Scientist: The target is flavoredoxin from Thermosediminibacteraceae.

Target sequence: MYKNVSIEDVAGKLVEQLKKGAFLTVKSGDRVNTMTIAWGTLGYMWQKYVFMAMVRQSRYTFELMENAASFTVSLPLKGQLKEALSFCGTKSGRDVDKFEECGLSLLPAEKVETPVIDGCDLYLECKIIYKSPMHPEQLHEQTKRLFYGNDDYHVLYFGEIVAARMKEEA

Starting binder: NAAEDYYNMSSKERKKERKKILKRVREAGEEGDEEKLEEIFREANELAEVDMEATEEFQAMLQLILEYLDSLQ

A model of the two together, with the target as the first chain:
Amino acid sequence: MYKNVSIEDVAGKLVEQLKKGAFLTVKSGDRVNTMTIAWGTLGYMWQKYVFMAMVRQSRYTFELMENAASFTVSLPLKGQLKEALSFCGTKSGRDVDKFEECGLSLLPAEKVETPVIDGCDLYLECKIIYKSPMHPEQLHEQTKRLFYGNDDYHVLYFGEIVAARMKEEA
Amino acid sequence: NAAEDYYNMSSKERKKERKKILKRVREAGEEGDEEKLEEIFREANELAEVDMEATEEFQAMLQLILEYLDSLQ
Repeated sequence: MYKNVSIEDVAGKLVEQLKKGAFLTVKSGDRVNTMTIAWGTLGYMWQKYVFMAMVRQSRYTFELMENAASFTVSLPLKGQLKEALSFCGTKSGRDVDKFEECGLSLLPAEKVETPVIDGCDLYLECKIIYKSPMHPEQLHEQTKRLFYGNDDYHVLYFGEIVAARMKEEA
Repeated sequence: NAAEDYYNMSSKERKKERKKILKRVREAGEEGDEEKLEEIFREANELAEVDMEATEEFQAMLQLILEYLDSLQ
């Protein structure tokens, strides 16, 4: 059973788990895809709690995000789903059905059209309210060399968190 | 590609690969080889994206590379 939670009450768990992997899910038309993310920011902007997701332009998810109104972030907080997180970090949804390959199930979100990944403990439902490509000339030179040597830059998607739901302990 | 090959390794094989990478980090760091350190960083970072069971080990390795690079400033 899941209940609505305050971002301030879960912020620490969210950031700690993000470094260990989370599922970024997006829907565009009838197509749904998920990929593993380990970077992002949680903040307060435009009088809203915002999650900023980063997606490399080479990923299939980027193609869907460009036409999407929303995304979700699904966080397994108890060390589960590590194999699925590894798989979704490597395989392209362009070439395989990640949900079938990993045995992942989708659940309807509460406030957005994009579903969430069943089996996680914390869900963020995000409405995209701003997006921006990275501008390579604005990167510190060492950051560019360490993270963008292949010129595969991220696009930044700022999502208003319209719902945050956490699994209740029985 | 290298990340996909690594992902397809067994857990034992992946651990052996991480040990090899760490050895390369220390050698390049002791030699002060900035270009090699940055190359290894990019390689380790790609592998980290596909192995969430070893996240803490990769984070420690990447941080060690950054410390070596900082010492060359």

Colleague: Every structure and effect here is a computer prediction, with nothing measured in a lab.

Scientist: The first round is Q59→L, in the binder's fourth helix. What happens?

Colleague: The predicted effect is neutral, so the starting design remains the baseline. Glutamine only grazes the target's K19, and the nonpolar leucine does the same.

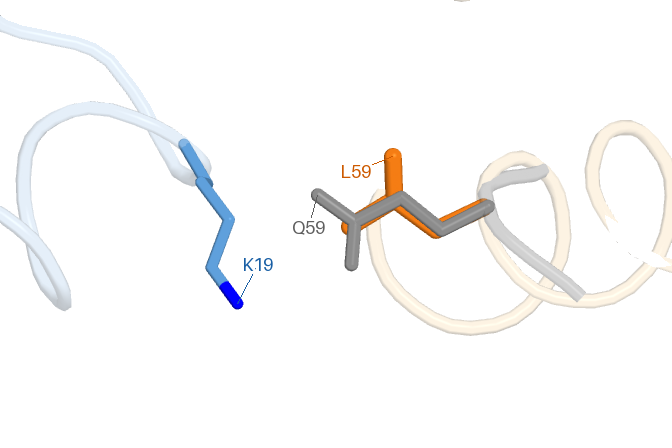
Q59→L beside target K19, with the old side chain in gray, the new one in orange and the target in blue. These views use one predicted model apiece and draw its polar contacts as dashes; some don't hold up in repeat predictions, and the text doesn't count them.

Scientist: What about E4→L in helix 1 with F41→L in helix 3?

Colleague: That pair is predicted to bind far worse and is dropped. In the baseline, E4 forms a salt bridge with target K91, and F41 rests against target L146 and F147. Leucine offers neither the charge nor the broad ring. Either loss could matter, but the variant cannot be placed reliably on the target.

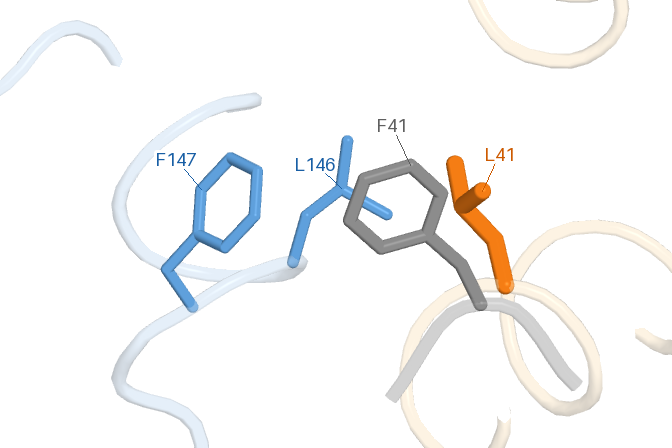
F41→L with target L146 and F147.

Scientist: And V50→A in helix 3, together with Q59→Y?

Colleague: They are predicted to destabilize the complex greatly, so the baseline stands. V50 touches target T90, and its backbone hydrogen-bonds to target S86. Alanine trims that side chain, while tyrosine adds bulk near target K19. With no trustworthy pose for the variant, the cause stays open.

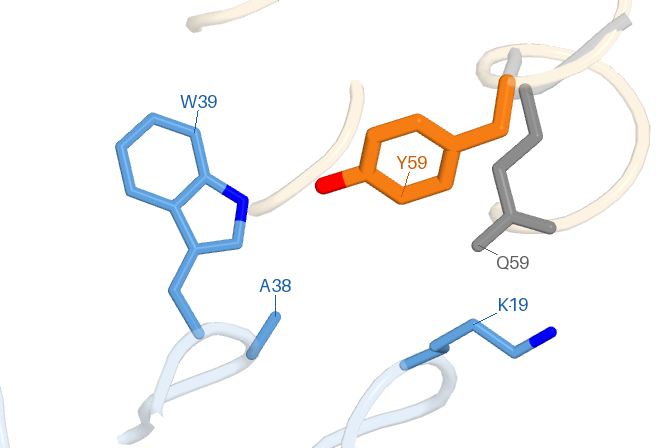
Q59→Y laid onto the earlier design's pose, with target K19, A38 and W39.

Scientist: How do Y7→L in helix 1 and M52→Q in the loop after helix 3 fare?

Colleague: The predicted effect is strongly negative, and neither is kept. Y7 lies across target S86, F87 and T90, whereas leucine reaches only T90. Glutamine keeps methionine's contact with target L85, but the backbone hydrogen bond to target S86 disappears. A new salt bridge from binder E49 to target R56 apparently cannot compensate. Both mutations thin the contact with one target helix, so either may be responsible.

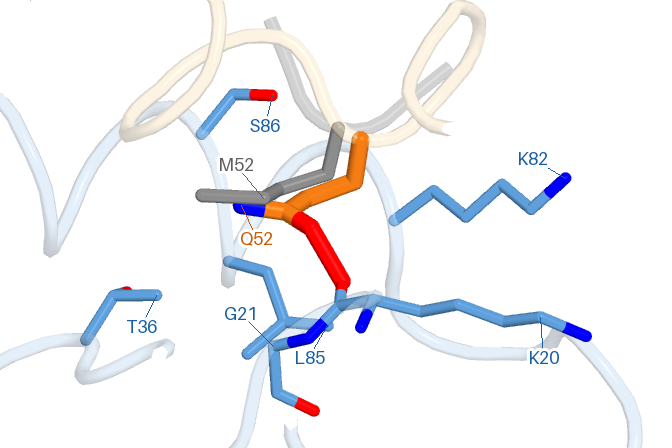
M52→Q with target K20, G21, T36, K82, L85 and S86.

Scientist: What comes of pairing T55→V with Q59→L in helix 4?

Colleague: This design is predicted to bind better and becomes the baseline. T55 only brushes target K19 and K20, but valine settles against K20, and L59 now lies against K19. Nonpolar groups plausibly suit the long carbon stems of these lysines. Binder E56 also gains packing and a salt bridge with K20, and binder M52 reaches target K82. Since Q59→L alone is neutral, valine seems to be needed, perhaps with leucine's help.

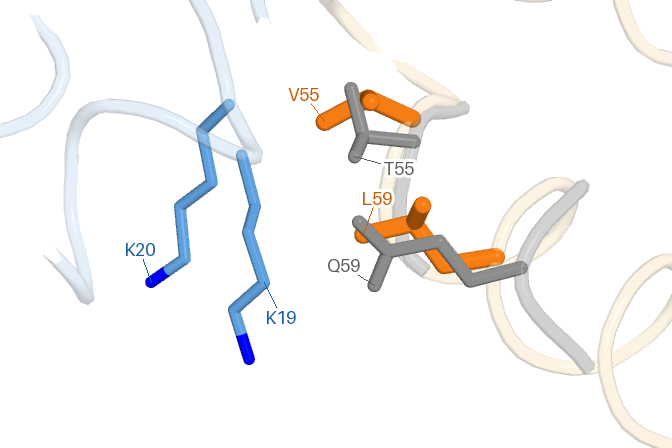
T55→V and Q59→L with target K19 and K20.

Scientist: Next come E49→M and V50→A, both in helix 3. What is their effect?

Colleague: It is predicted to be positive, and both are carried forward. E49 merely skims target L85, S86 and G89, while methionine lies against target T36, I37 and A38. Alanine gives up most of valine's contact with target T90, and binder Y7 gains one with target K91. Removing a charge, adding packing or making room could each help, and this round cannot separate them.

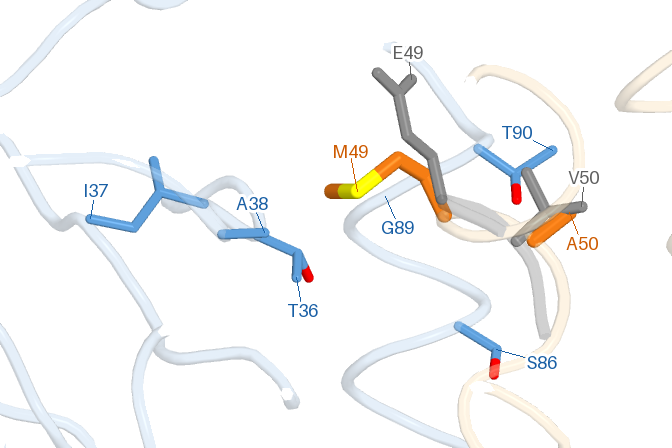
E49→M and V50→A with target T36, I37, A38, S86, G89 and T90.

Scientist: What does M49→P do?

Colleague: Predicted binding is about the same, so methionine stays. Proline trades target T36, I37 and A38 for G89, while binder M52 leaves target K82 and meets K20 and S86. Proline often disturbs helices, yet it is tolerated here, which suggests that the packing of M49 is dispensable.

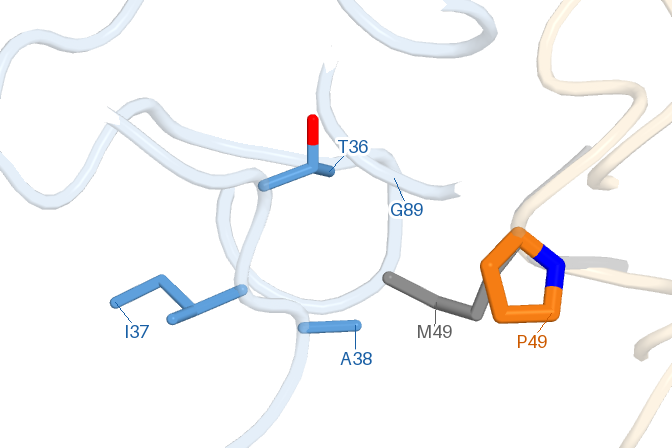
M49→P with target T36, I37, A38 and G89.

Scientist: And N45→I with M49→Q, also in helix 3?

Colleague: A large destabilization is predicted, and the pair is discarded. In the baseline, N45 sits against target F147, and M49 against target T36 through A38. One mutation replaces a small amide with a branched hydrocarbon, and the other makes a nonpolar position polar. The variant's placement is too uncertain for contacts to explain the loss.

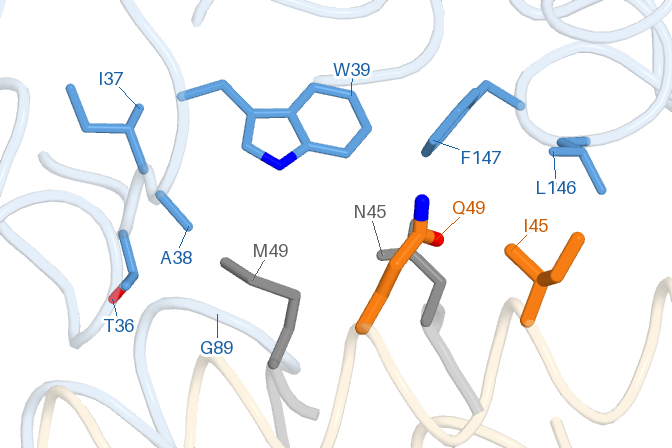
M49→Q and N45→I laid onto the earlier design's pose, with target residues including T36, I37, A38 and F147.

Scientist: Suppose M49→F is combined with the reversal V55→T?

Colleague: The design is predicted to bind much worse, so the baseline holds. Phenylalanine keeps target I37 and A38 and swaps T36 for G89. Threonine loses valine's packing against target K20. The salt bridge from binder E56 to K20 goes too, as does the contact of binder M52 with target K82. This undoes much of round five, which implicates threonine, though the bulky ring may contribute.

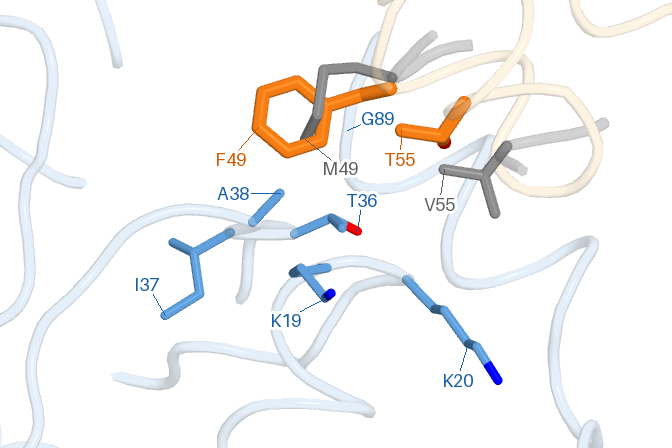
M49→F and V55→T with target K19, K20, T36, I37, A38 and G89.

Scientist: How about E38→L in helix 3 and E53→H in the loop?

Colleague: Little change is predicted, and neither is adopted. Leucine still lies against target R145 and L146 but cannot form glutamate's salt bridge to R145. Binder E35 picks up a bridge to that arginine, possibly compensating. Histidine touches target K82, as E53 does.

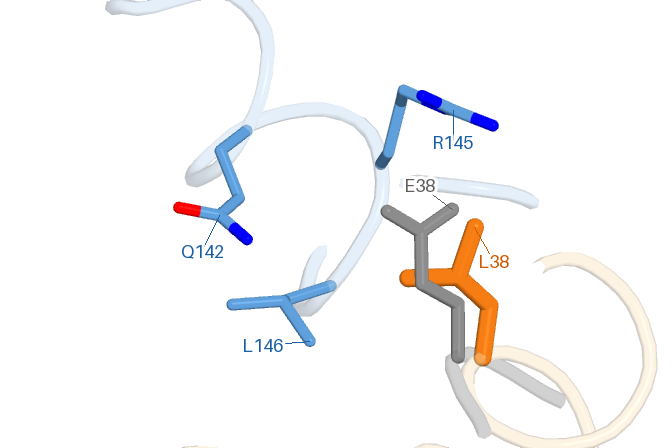
E38→L with target Q142, R145 and L146.

Scientist: What about D5→E in helix 1?

Colleague: Its predicted effect is neutral, and D5 stays. The side chain grows by one carbon and keeps its charge, and neither version makes lasting contact with the target.

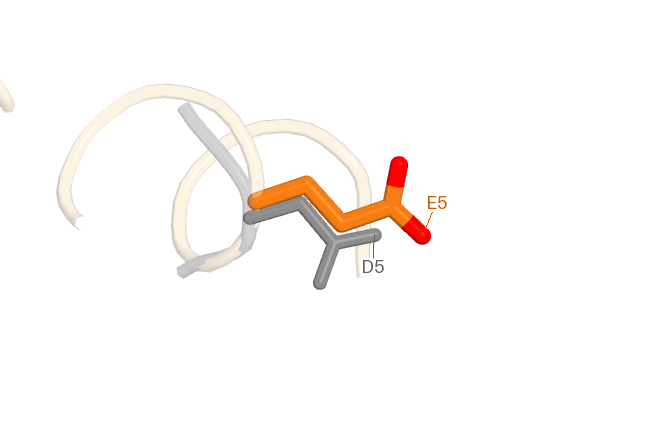
D5→E, with no target residue close enough to be drawn.

Scientist: And E56→D with L64→E, in helix 4?

Colleague: The complex is predicted to be about as stable, leaving the baseline unchanged. The shorter aspartate loses glutamate's packing against target K20 but retains the salt bridge, so charge may matter more than length. Binder position 64 has no steady partner on the target with either residue.

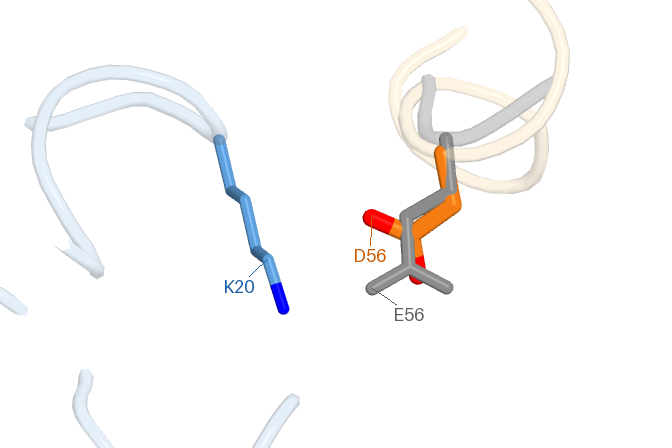
E56→D with target K20.

Scientist: What happens with F41→L and M49→I?

Colleague: The predicted effect is negative, so both are left behind. Leucine still meets target L146 and F147, though it may cover them less fully than a ring. Isoleucine leaves target T36, I37 and A38 for G89, and binder M52 gains target K20. Proline makes a similar shift without penalty, which casts suspicion on F41→L, but isoleucine's branching could carry its own cost.

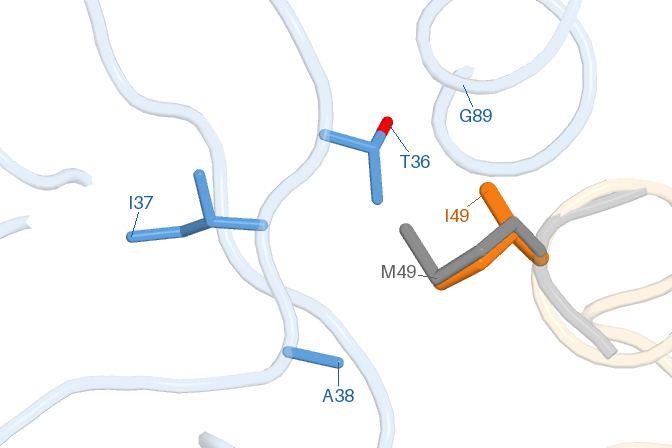
M49→I with target T36, I37, A38 and G89.

Scientist: What does M49→Q do on its own?

Colleague: It is predicted to bind about as well, and methionine remains. Glutamine makes only glancing contact with target T36 through A38 and nearby residues, again suggesting that close packing here is optional. The large loss in round eight therefore points to N45→I, alone or in combination with glutamine.

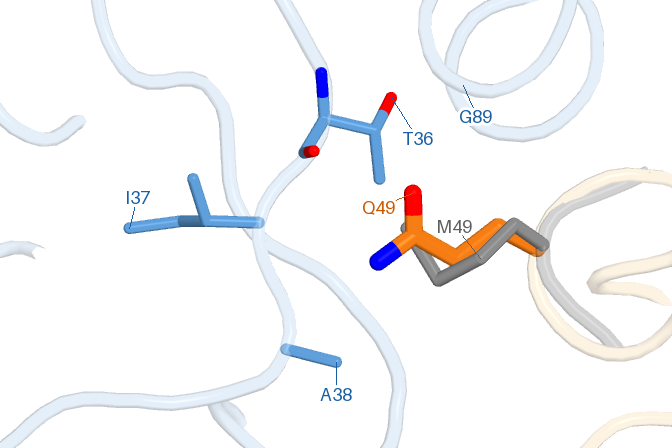
M49→Q with target T36, I37, A38 and G89.

Scientist: And M52→F, in the loop?

Colleague: That mutation is predicted to stabilize the complex, and it joins the baseline. Phenylalanine preserves methionine's contacts with target K82 and L85 and the backbone hydrogen bond to S86, and adds packing against target K20, G21, T36 and S86. The broad ring appears to fill the space between these target segments more completely. Binder M49 lets go of target I37 and A38, evidently an affordable loss.

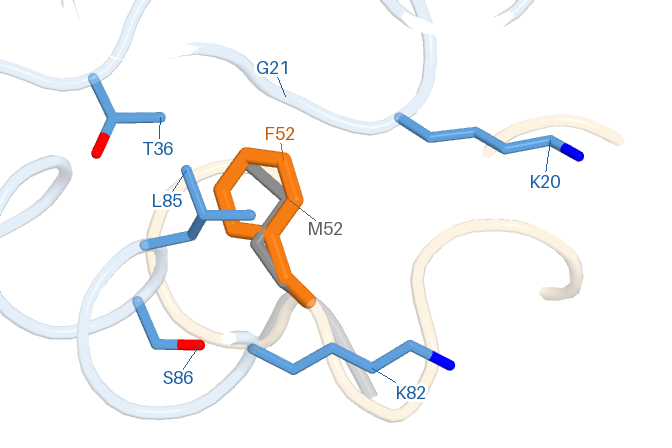
M52→F with target K20, G21, T36, K82, L85 and S86.

Scientist: Which design comes out best overall?

Colleague: The one carrying E49→M, V50→A, M52→F, T55→V and Q59→L. It is predicted to bind far better than the start, with a confidently modelled interface.

Its sequence is: NAAEDYYNMSSKERKKERKKILKRVREAGEEGDEEKLEEIFREANELAMADFEAVEEFLAMLQLILEYLDSLQ

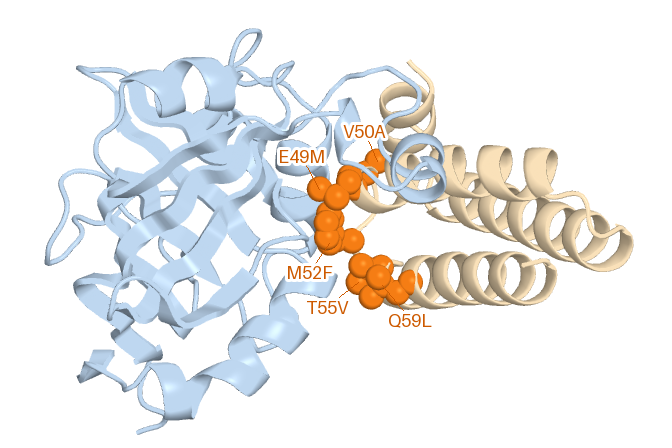
The whole final complex, with the target in pale blue, the binder in pale orange and the side chains that differ from the start as orange spheres.

Scientist: So what does this target want from a binder?

Colleague: The predictions most clearly favor phenylalanine at binder position 52, spanning target K20, T36 and L85 while its backbone bonds to S86. Nearby, they favor nonpolar V55 and L59 against target K20 and K19, with either acid at 56 pairing with K20.

Elsewhere, they favor keeping the binder's aromatic side chains. Y7 covers target S86, F87, T90 and K91 and hydrogen-bonds to E83, while F41 meets target L146 and F147. Around that second patch, binder E34 and E38 pair with target R145, binder R42 bonds to that arginine's backbone, and binder L69 touches target L146. Position 49 is more forgiving, with methionine, proline and glutamine faring alike.

The predictions argue against shrinking Y7 or F41 to leucine, making 52 or 55 polar, and putting isoleucine at 45. E4→L and Q59→Y also deserve caution. All these warnings come from paired mutations, so each is less certain than the predicted gain from M52→F.